Client: The target is an EF-hand domain-containing protein from flowering plants (Mesangiospermae). Its site mixes greasy, methionine-rich surface with acidic side chains, so how does a binder cover the first while accommodating the second?

Target sequence: MDILTDEQIIEFQEAFCLFDKDGDGCITLEELGTVIKSLGQDPSEEELQEMIREVDSDGNGTIEFGEFLNLMARKVKETNIEEELKEAFKVFDKDQNGFISATELLQLRNVMINLGEKLTDEEVDQMIREADLDGDGQVNYEEFVRMMMAV

Starting binder, a 94-residue minibinder: SRSRRRALEALAALAELAREFGLERIARLAENTARAVAEAESPEDVITYRFVFRLIFLYYAKHEVRDPEVRRRLERAANLVMERMRELYRELRQ

This is the structural model for those sequences.
Amino acid sequence: MDILTDEQIIEFQEAFCLFDKDGDGCITLEELGTVIKSLGQDPSEEELQEMIREVDSDGNGTIEFGEFLNLMARKVKETNIEEELKEAFKVFDKDQNGFISATELLQLRNVMINLGEKLTDEEVDQMIREADLDGDGQVNYEEFVRMMMAV
Amino acid sequence: SRSRRRALEALAALAELAREFGLERIARLAENTARAVAEAESPEDVITYRFVFRLIFLYYAKHEVRDPEVRRRLERAANLVMERMRELYRELRQ
Repeated sequence: MDILTDEQIIEFQEAFCLFDKDGDGCITLEELGTVIKSLGQDPSEEELQEMIREVDSDGNGTIEFGEFLNLMARKVKETNIEEELKEAFKVFDKDQNGFISATELLQLRNVMINLGEKLTDEEVDQMIREADLDGDGQVNYEEFVRMMMAV
Repeated sequence: SRSRRRALEALAALAELAREFGLERIARLAENTARAVAEAESPEDVITYRFVFRLIFLYYAKHEVRDPEVRRRLERAANLVMERMRELYRELRQ
């Protein structure tokens, strides 16, 4: 919960207050994108609409600072996860070429057999094929991230 | 450690939930992963087990679970496992 530093909270409050014209602790949904951009981020329209859906559950068209702060805390957590996954991917991509090699996949087969229950060779092959979206016999970083972050 | 205990508790909860629905292979996956987590001493082991757990879980959920509500409940339990194993990974990296 407390992943935001005091400095980050102050920065977010200052950005929010620039658009809280009445000083009532609220901004409009239309202003949300502008506040986020003032913090140096550039969300896509799709990302912005998702943020709006997350924060405006009652449909009143305004956002309180507490709601904004919760939204920003989730985004910081997501960024920290991406950084961790970049480091974790190096365990599998020892050549640092952006792919998990066939040799590394063989080591994963042993782990798959140990964690799975009565897996056949065909099932293991199918699991690997389902992870390999482009069919090139390798798992790239994007596929790895999707596996590790999918909800 | 606290992170290890929390990961083991999440895995036990997934196993229990899977058995409530008669999903033996998912339950065994959770139990086998718990044994691996209990013995893991390096962050590399934990991230490997986390990736393999996810890979197998998604396969079992896709092919063995027909009821969407059951699948959602199992997915929520598996996501908790993933988060607790991430916490353990972070702890071991320090």

Consultant: All structures and binding effects here come from prediction, not laboratory measurement. Each design is compared with the reference, the best design so far. Mutated residues are the binder's, and the partners they touch are the target's.

Client: What would you expect from T48A with M82L?

Consultant: Expect much weaker binding. In the reference, Thr48 on helix 3 rests against Phe92 and Val111, and Met82 on helix 4 against Met148. The mutant has no reliable placement. Lost nonpolar contact may be why, but neither mutation can be singled out.

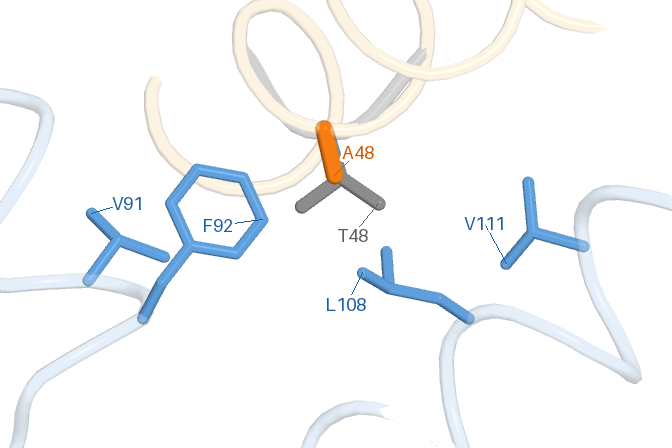
T48A overlaid on the reference pose near Val91, Phe92, Leu108 and Val111, with the old side chain gray, the new orange and target residues blue. In every panel, a dashed line is a polar contact in that particular model; the text follows the consensus of the predictions, so the two can differ.

Client: Would E16R make the binder better?

Consultant: Probably not; predicted binding looks unchanged. Position 16, on helix 1, makes no lasting target contact with either charge.

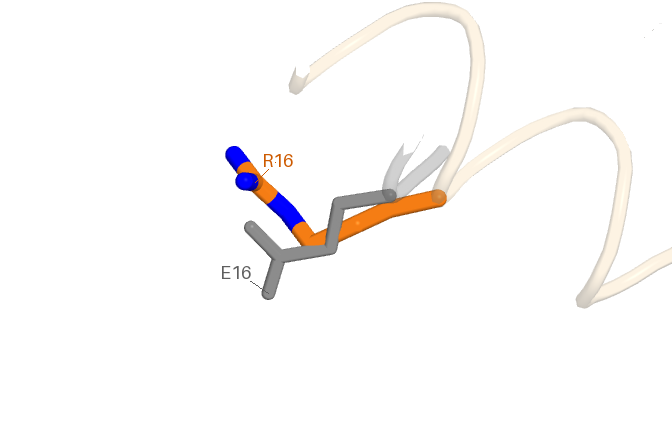
E16R, with no target residue close enough to draw.

Client: Tag L58P as better, worse or a tie.

Consultant: Better, by prediction, so it becomes the reference. Leu58 touches Met147, while proline has no stable partner. Elsewhere, binder Phe51 gains Ile100, Phe57 gains Val151, and Arg50 hydrogen-bonds to the Met148 backbone. Proline can bend a helix, so it may reseat helix 3.

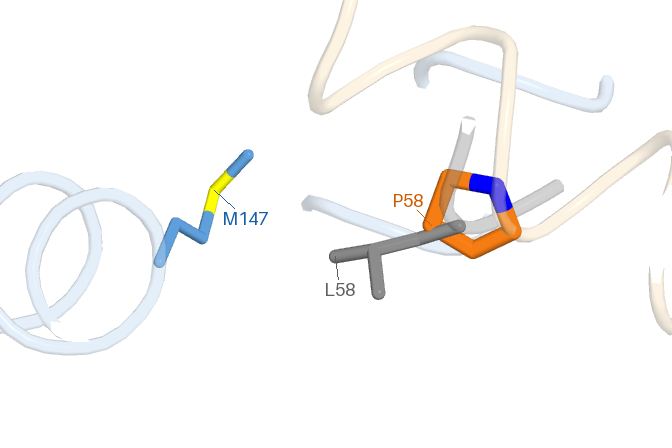
L58P beside target Met147.

Client: If I drop L29S with K62R, do I miss a better binder?

Consultant: No, predicted binding falls sharply. The binder docks differently: position 29, on helix 2, leaves Leu115 and only grazes Gln41, while position 62 swaps its salt bridge from Glu130 to Glu54. This pair alone cannot show which mutation is responsible.

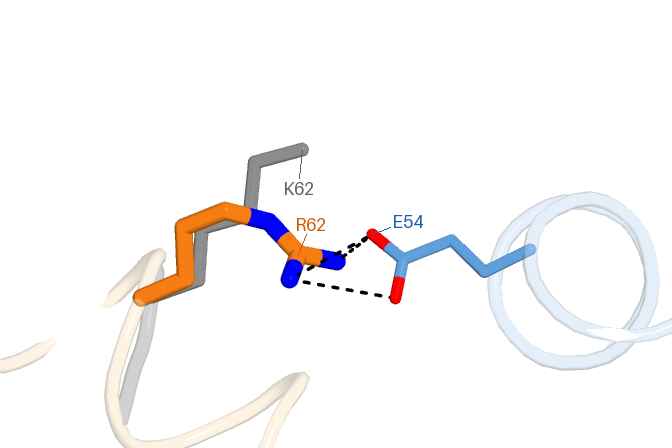
K62R near target Glu54, with the old binder overlaid on the new pose.

Client: Is R86K an improvement over the reference?

Consultant: No, it is a large predicted step backward. Arg86, on helix 4, lies against Ile81 and pairs with Glu84; with lysine, no convincing pose emerges. The charge is retained, so arginine's reach or broad, flat tip may matter.

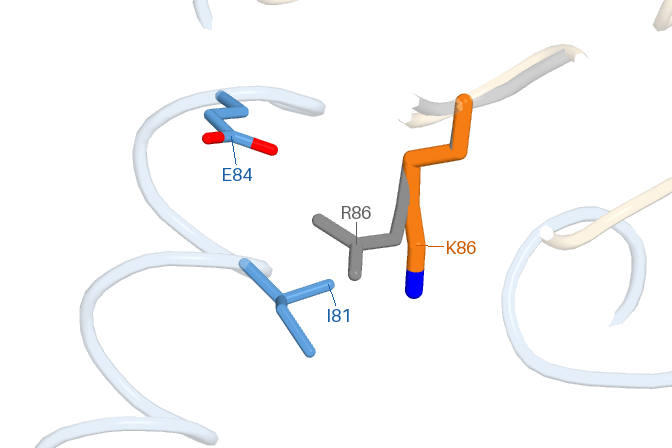
R86K overlaid on the reference pose near Ile81 and Glu84.

Client: F51M with A78R: good idea or bad?

Consultant: Bad; predicted binding drops steeply, with no settled pose. Phe51 fills a pocket of Phe92, Ile100, Leu108, Phe144, Met147 and Met148, and Ala78 touches Val151. Flexible methionine may fill that pocket poorly, or arginine may crowd its edge.

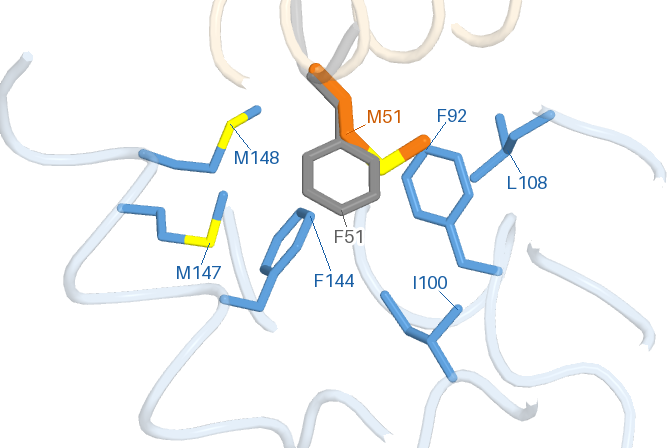
F51M overlaid on the reference pose among Phe92, Ile100, Leu108, Phe144, Met147 and Met148.

Client: What would you expect from L29S alone?

Consultant: Expect far weaker binding. Again the pose changes, and the Leu115 contact gives way to a brush with Gln41. Serine is enough to upset this reference without K62R, perhaps because leucine helps hold helix 2 in place.

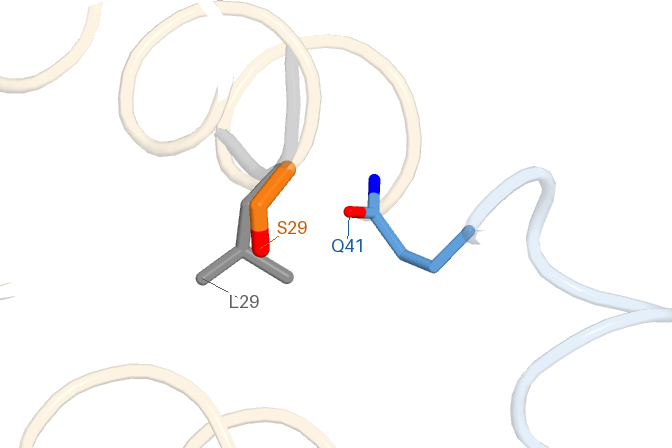
L29S near target Gln41, with the old binder overlaid on the new pose.

Client: Would R50W, F57L, K62R and E75R together make the binder better?

Consultant: Probably yes; predicted binding improves, making this the reference. Trp50 gives up arginine's backbone hydrogen bond but spans Leu85 as well as Met148, a plausible match of a broad ring to greasy surface. Leu57 loosens on Val151, Arg75 just reaches it, and Arg62 keeps the Glu130 salt bridge. No single mutation can take the credit. Binder Arg86 loses its Glu84 bridge, so that bond seems dispensable here.

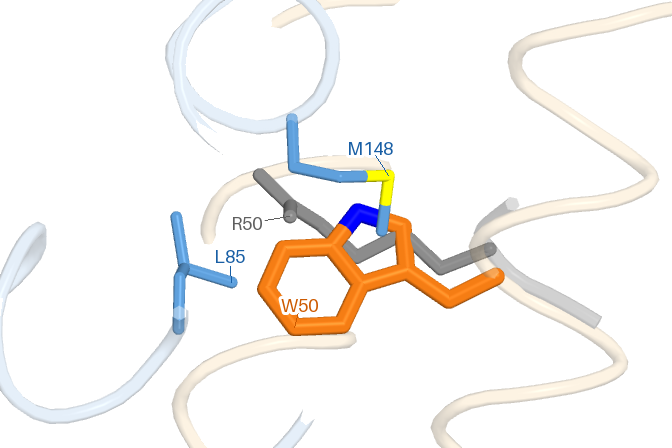
R50W beside target Leu85 and Met148.

Client: How would you tag I47V?

Consultant: A predicted tie, so Ile47 stays. Valine, one carbon shorter, loses Phe144 but keeps Ala88, Val91 and Phe92, which apparently suffices.

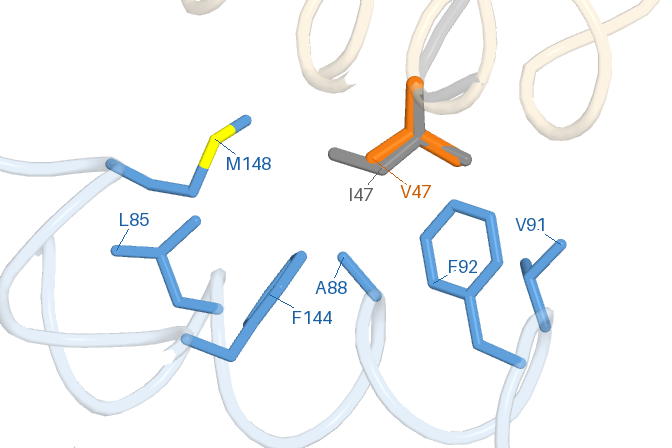
I47V among target Leu85, Ala88, Val91, Phe92, Phe144 and Met148.

Client: I'm tempted to skip L55F. Would I lose a better binder?

Consultant: No, binding is predicted to decline. Leu55, on helix 3, touches Met112 and Met147; phenylalanine adds Met127, Ile128 and Ala131. The added contact doesn't explain the decline, though a rigid ring may fit awkwardly here.

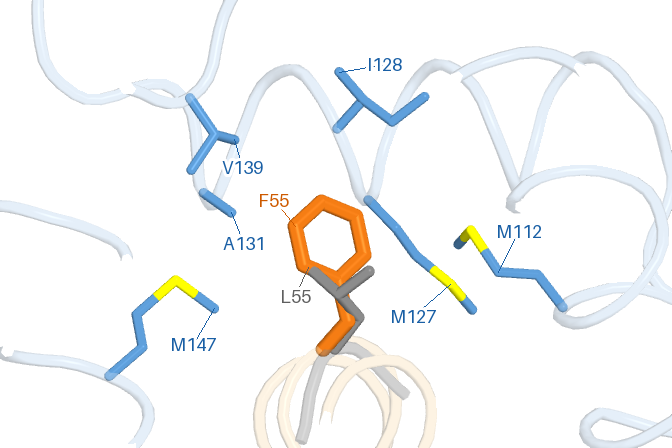
L55F among target Met112, Met127, Ile128, Ala131, Val139 and Met147.

Client: Does L55V with Y59K improve on the reference?

Consultant: No, the prediction is a step backward. Val55 trades Met112 for Met127. Tyr59 lies across Glu123, Gln126 and Met127, whereas lysine keeps only Met127 and forms no salt bridge despite the nearby acids. Either mutation could be costly.

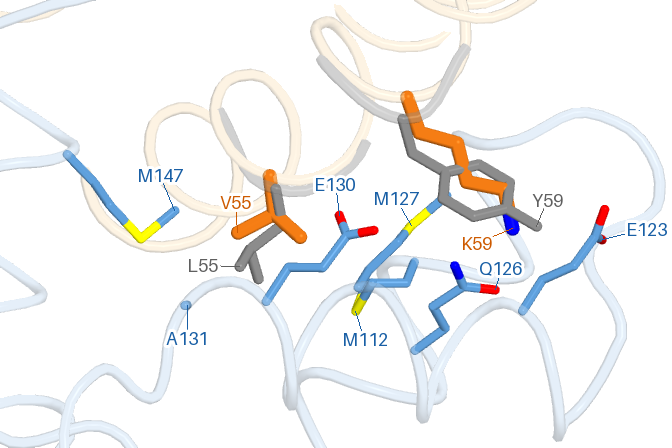
L55V and Y59K near target Met112, Glu123, Gln126, Met127, Glu130 and Met147.

Client: A36V, Y49E, R86M and Y89Q: good idea or bad?

Consultant: Bad; expected affinity plunges, and no dependable pose remains. In the reference, Ala36 skims Leu115, Tyr49 meets Val111, Arg86 meets Ile81 and Tyr89 meets Ala88. Glutamate beside nonpolar Val111, on an acidic target, is one suspect among four.

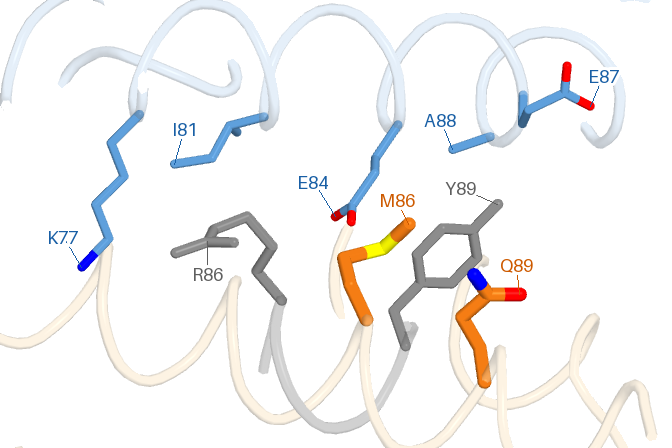
R86M and Y89Q near target Lys77, Ile81, Glu84, Glu87 and Ala88.

Client: What would you expect from Y89F?

Consultant: Expect roughly unchanged binding, so tyrosine stays. Both rings rest on Ala88 from helix 4, suggesting the hydroxyl adds little here.

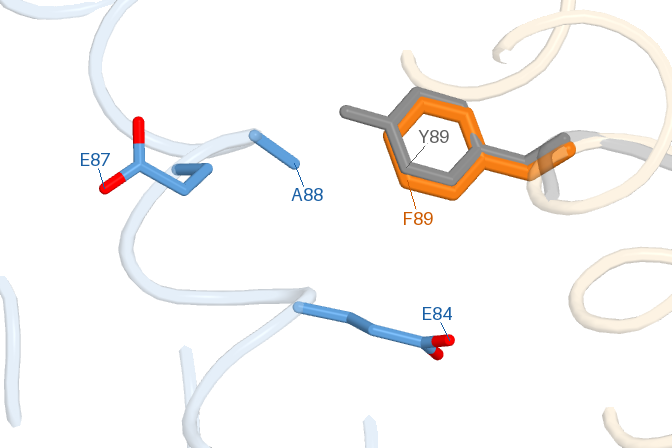
Y89F near target Glu84, Glu87 and Ala88.

Client: Would L29S with L57F make the binder better?

Consultant: Probably yes; it is predicted to bind better and becomes the reference. Ser29 exchanges leucine's Leu115 contact for a hydrogen bond to Glu117, and the restored Phe57 sits more fully on Val151. Binder Arg25 also bonds to the Lys118 backbone. Serine hurt earlier, when Phe57 was also present, so the intervening mutations at 50, 62 and 75 may steady the pose enough to accommodate it. This pair's separate contributions are unresolved.

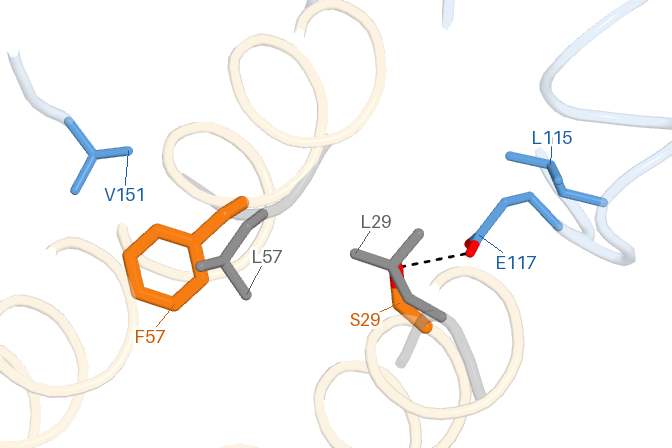
L29S and L57F with target Leu115, Glu117 and Val151.

Client: Which tag fits N32F, P58L, E83W and R90N together?

Consultant: Worse, by a wide predicted margin. Phe32 stays on the Leu115 to Glu117 stretch but loses asparagine's hydrogen bond to Glu117, and binder Ser29 loses its own. Leu58 leaves Val151 and hardly reaches Met147. Trp83 forfeits the Lys77 salt bridge, and Asn90 reduces the Glu84 bridge to a hydrogen bond. These polar losses may add up, but none is isolated.

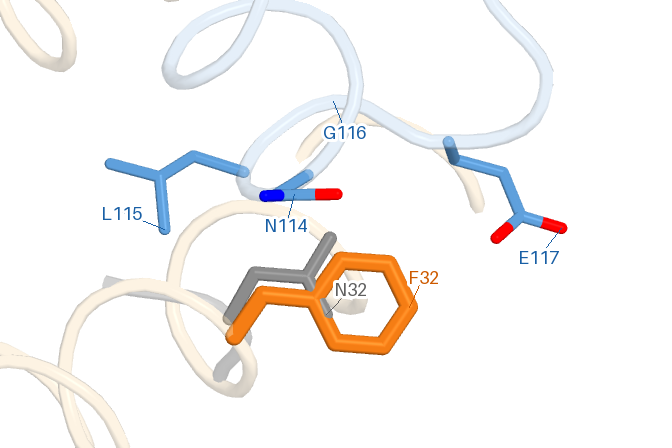
N32F near target Asn114, Leu115, Gly116 and Glu117, with the old binder overlaid on the new pose.

Client: Would dropping T48Y mean missing a better binder?

Consultant: No, predicted binding weakens. Thr48 touches Val111; tyrosine also reaches Val91, Phe92 and Leu108, but binder Leu55 loses Met127. The extra bulk may shift helix 3 out of its seat.

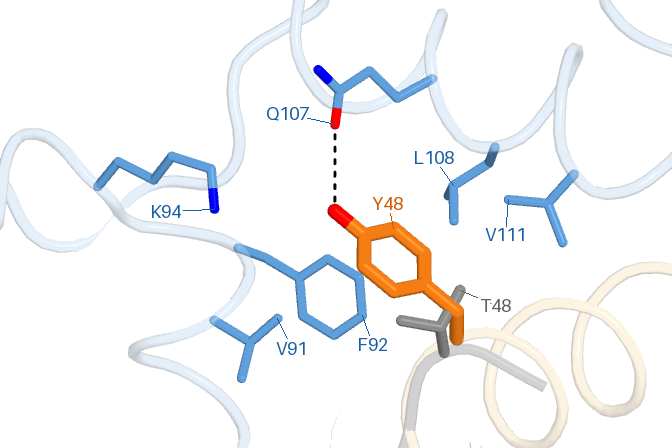
T48Y among target Val91, Phe92, Lys94, Gln107, Leu108 and Val111.

Client: Which design is best overall?

Consultant: The one carrying L29S, R50W, L58P, K62R and E75R, predicted to bind far better than the start, with a confidently modelled interface.

Final binder: SRSRRRALEALAALAELAREFGLERIARSAENTARAVAEAESPEDVITYWFVFRLIFPYYARHEVRDPEVRRRLRRAANLVMERMRELYRELRQ

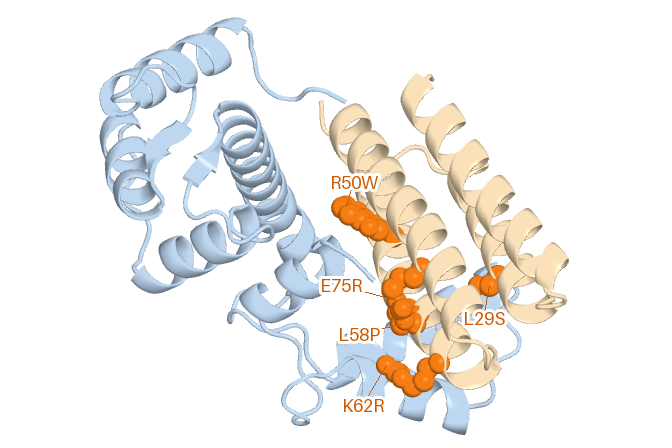
The final complex, with the target pale blue, the binder pale orange and side chains differing from the start as orange spheres.

Client: So what does this target want?

Consultant: The predictions favor a nonpolar helix 3 in the methionine-rich cleft. On the binder, that means aromatic Phe51 in the Phe92 pocket, Trp50 over Leu85 and Met148, Phe57 on Val151, Tyr59 across Met127, a branched aliphatic residue at 47, modestly sized Thr48 and Leu55, and proline at 58.

Around the rim, they favor polar partners for target charges: binder Asn32 and, in this background, Ser29 for Glu117; Arg62 and His63 by Glu130; Arg86 and Arg90 for Glu84; and Glu83 for Lys77. Several of these preferences rest on contacts or grouped mutations alone. The predictions argue against large rings at 48 or 55, lysine at 86, and assuming that more contact, or a mutation's effect in another background, guarantees a gain.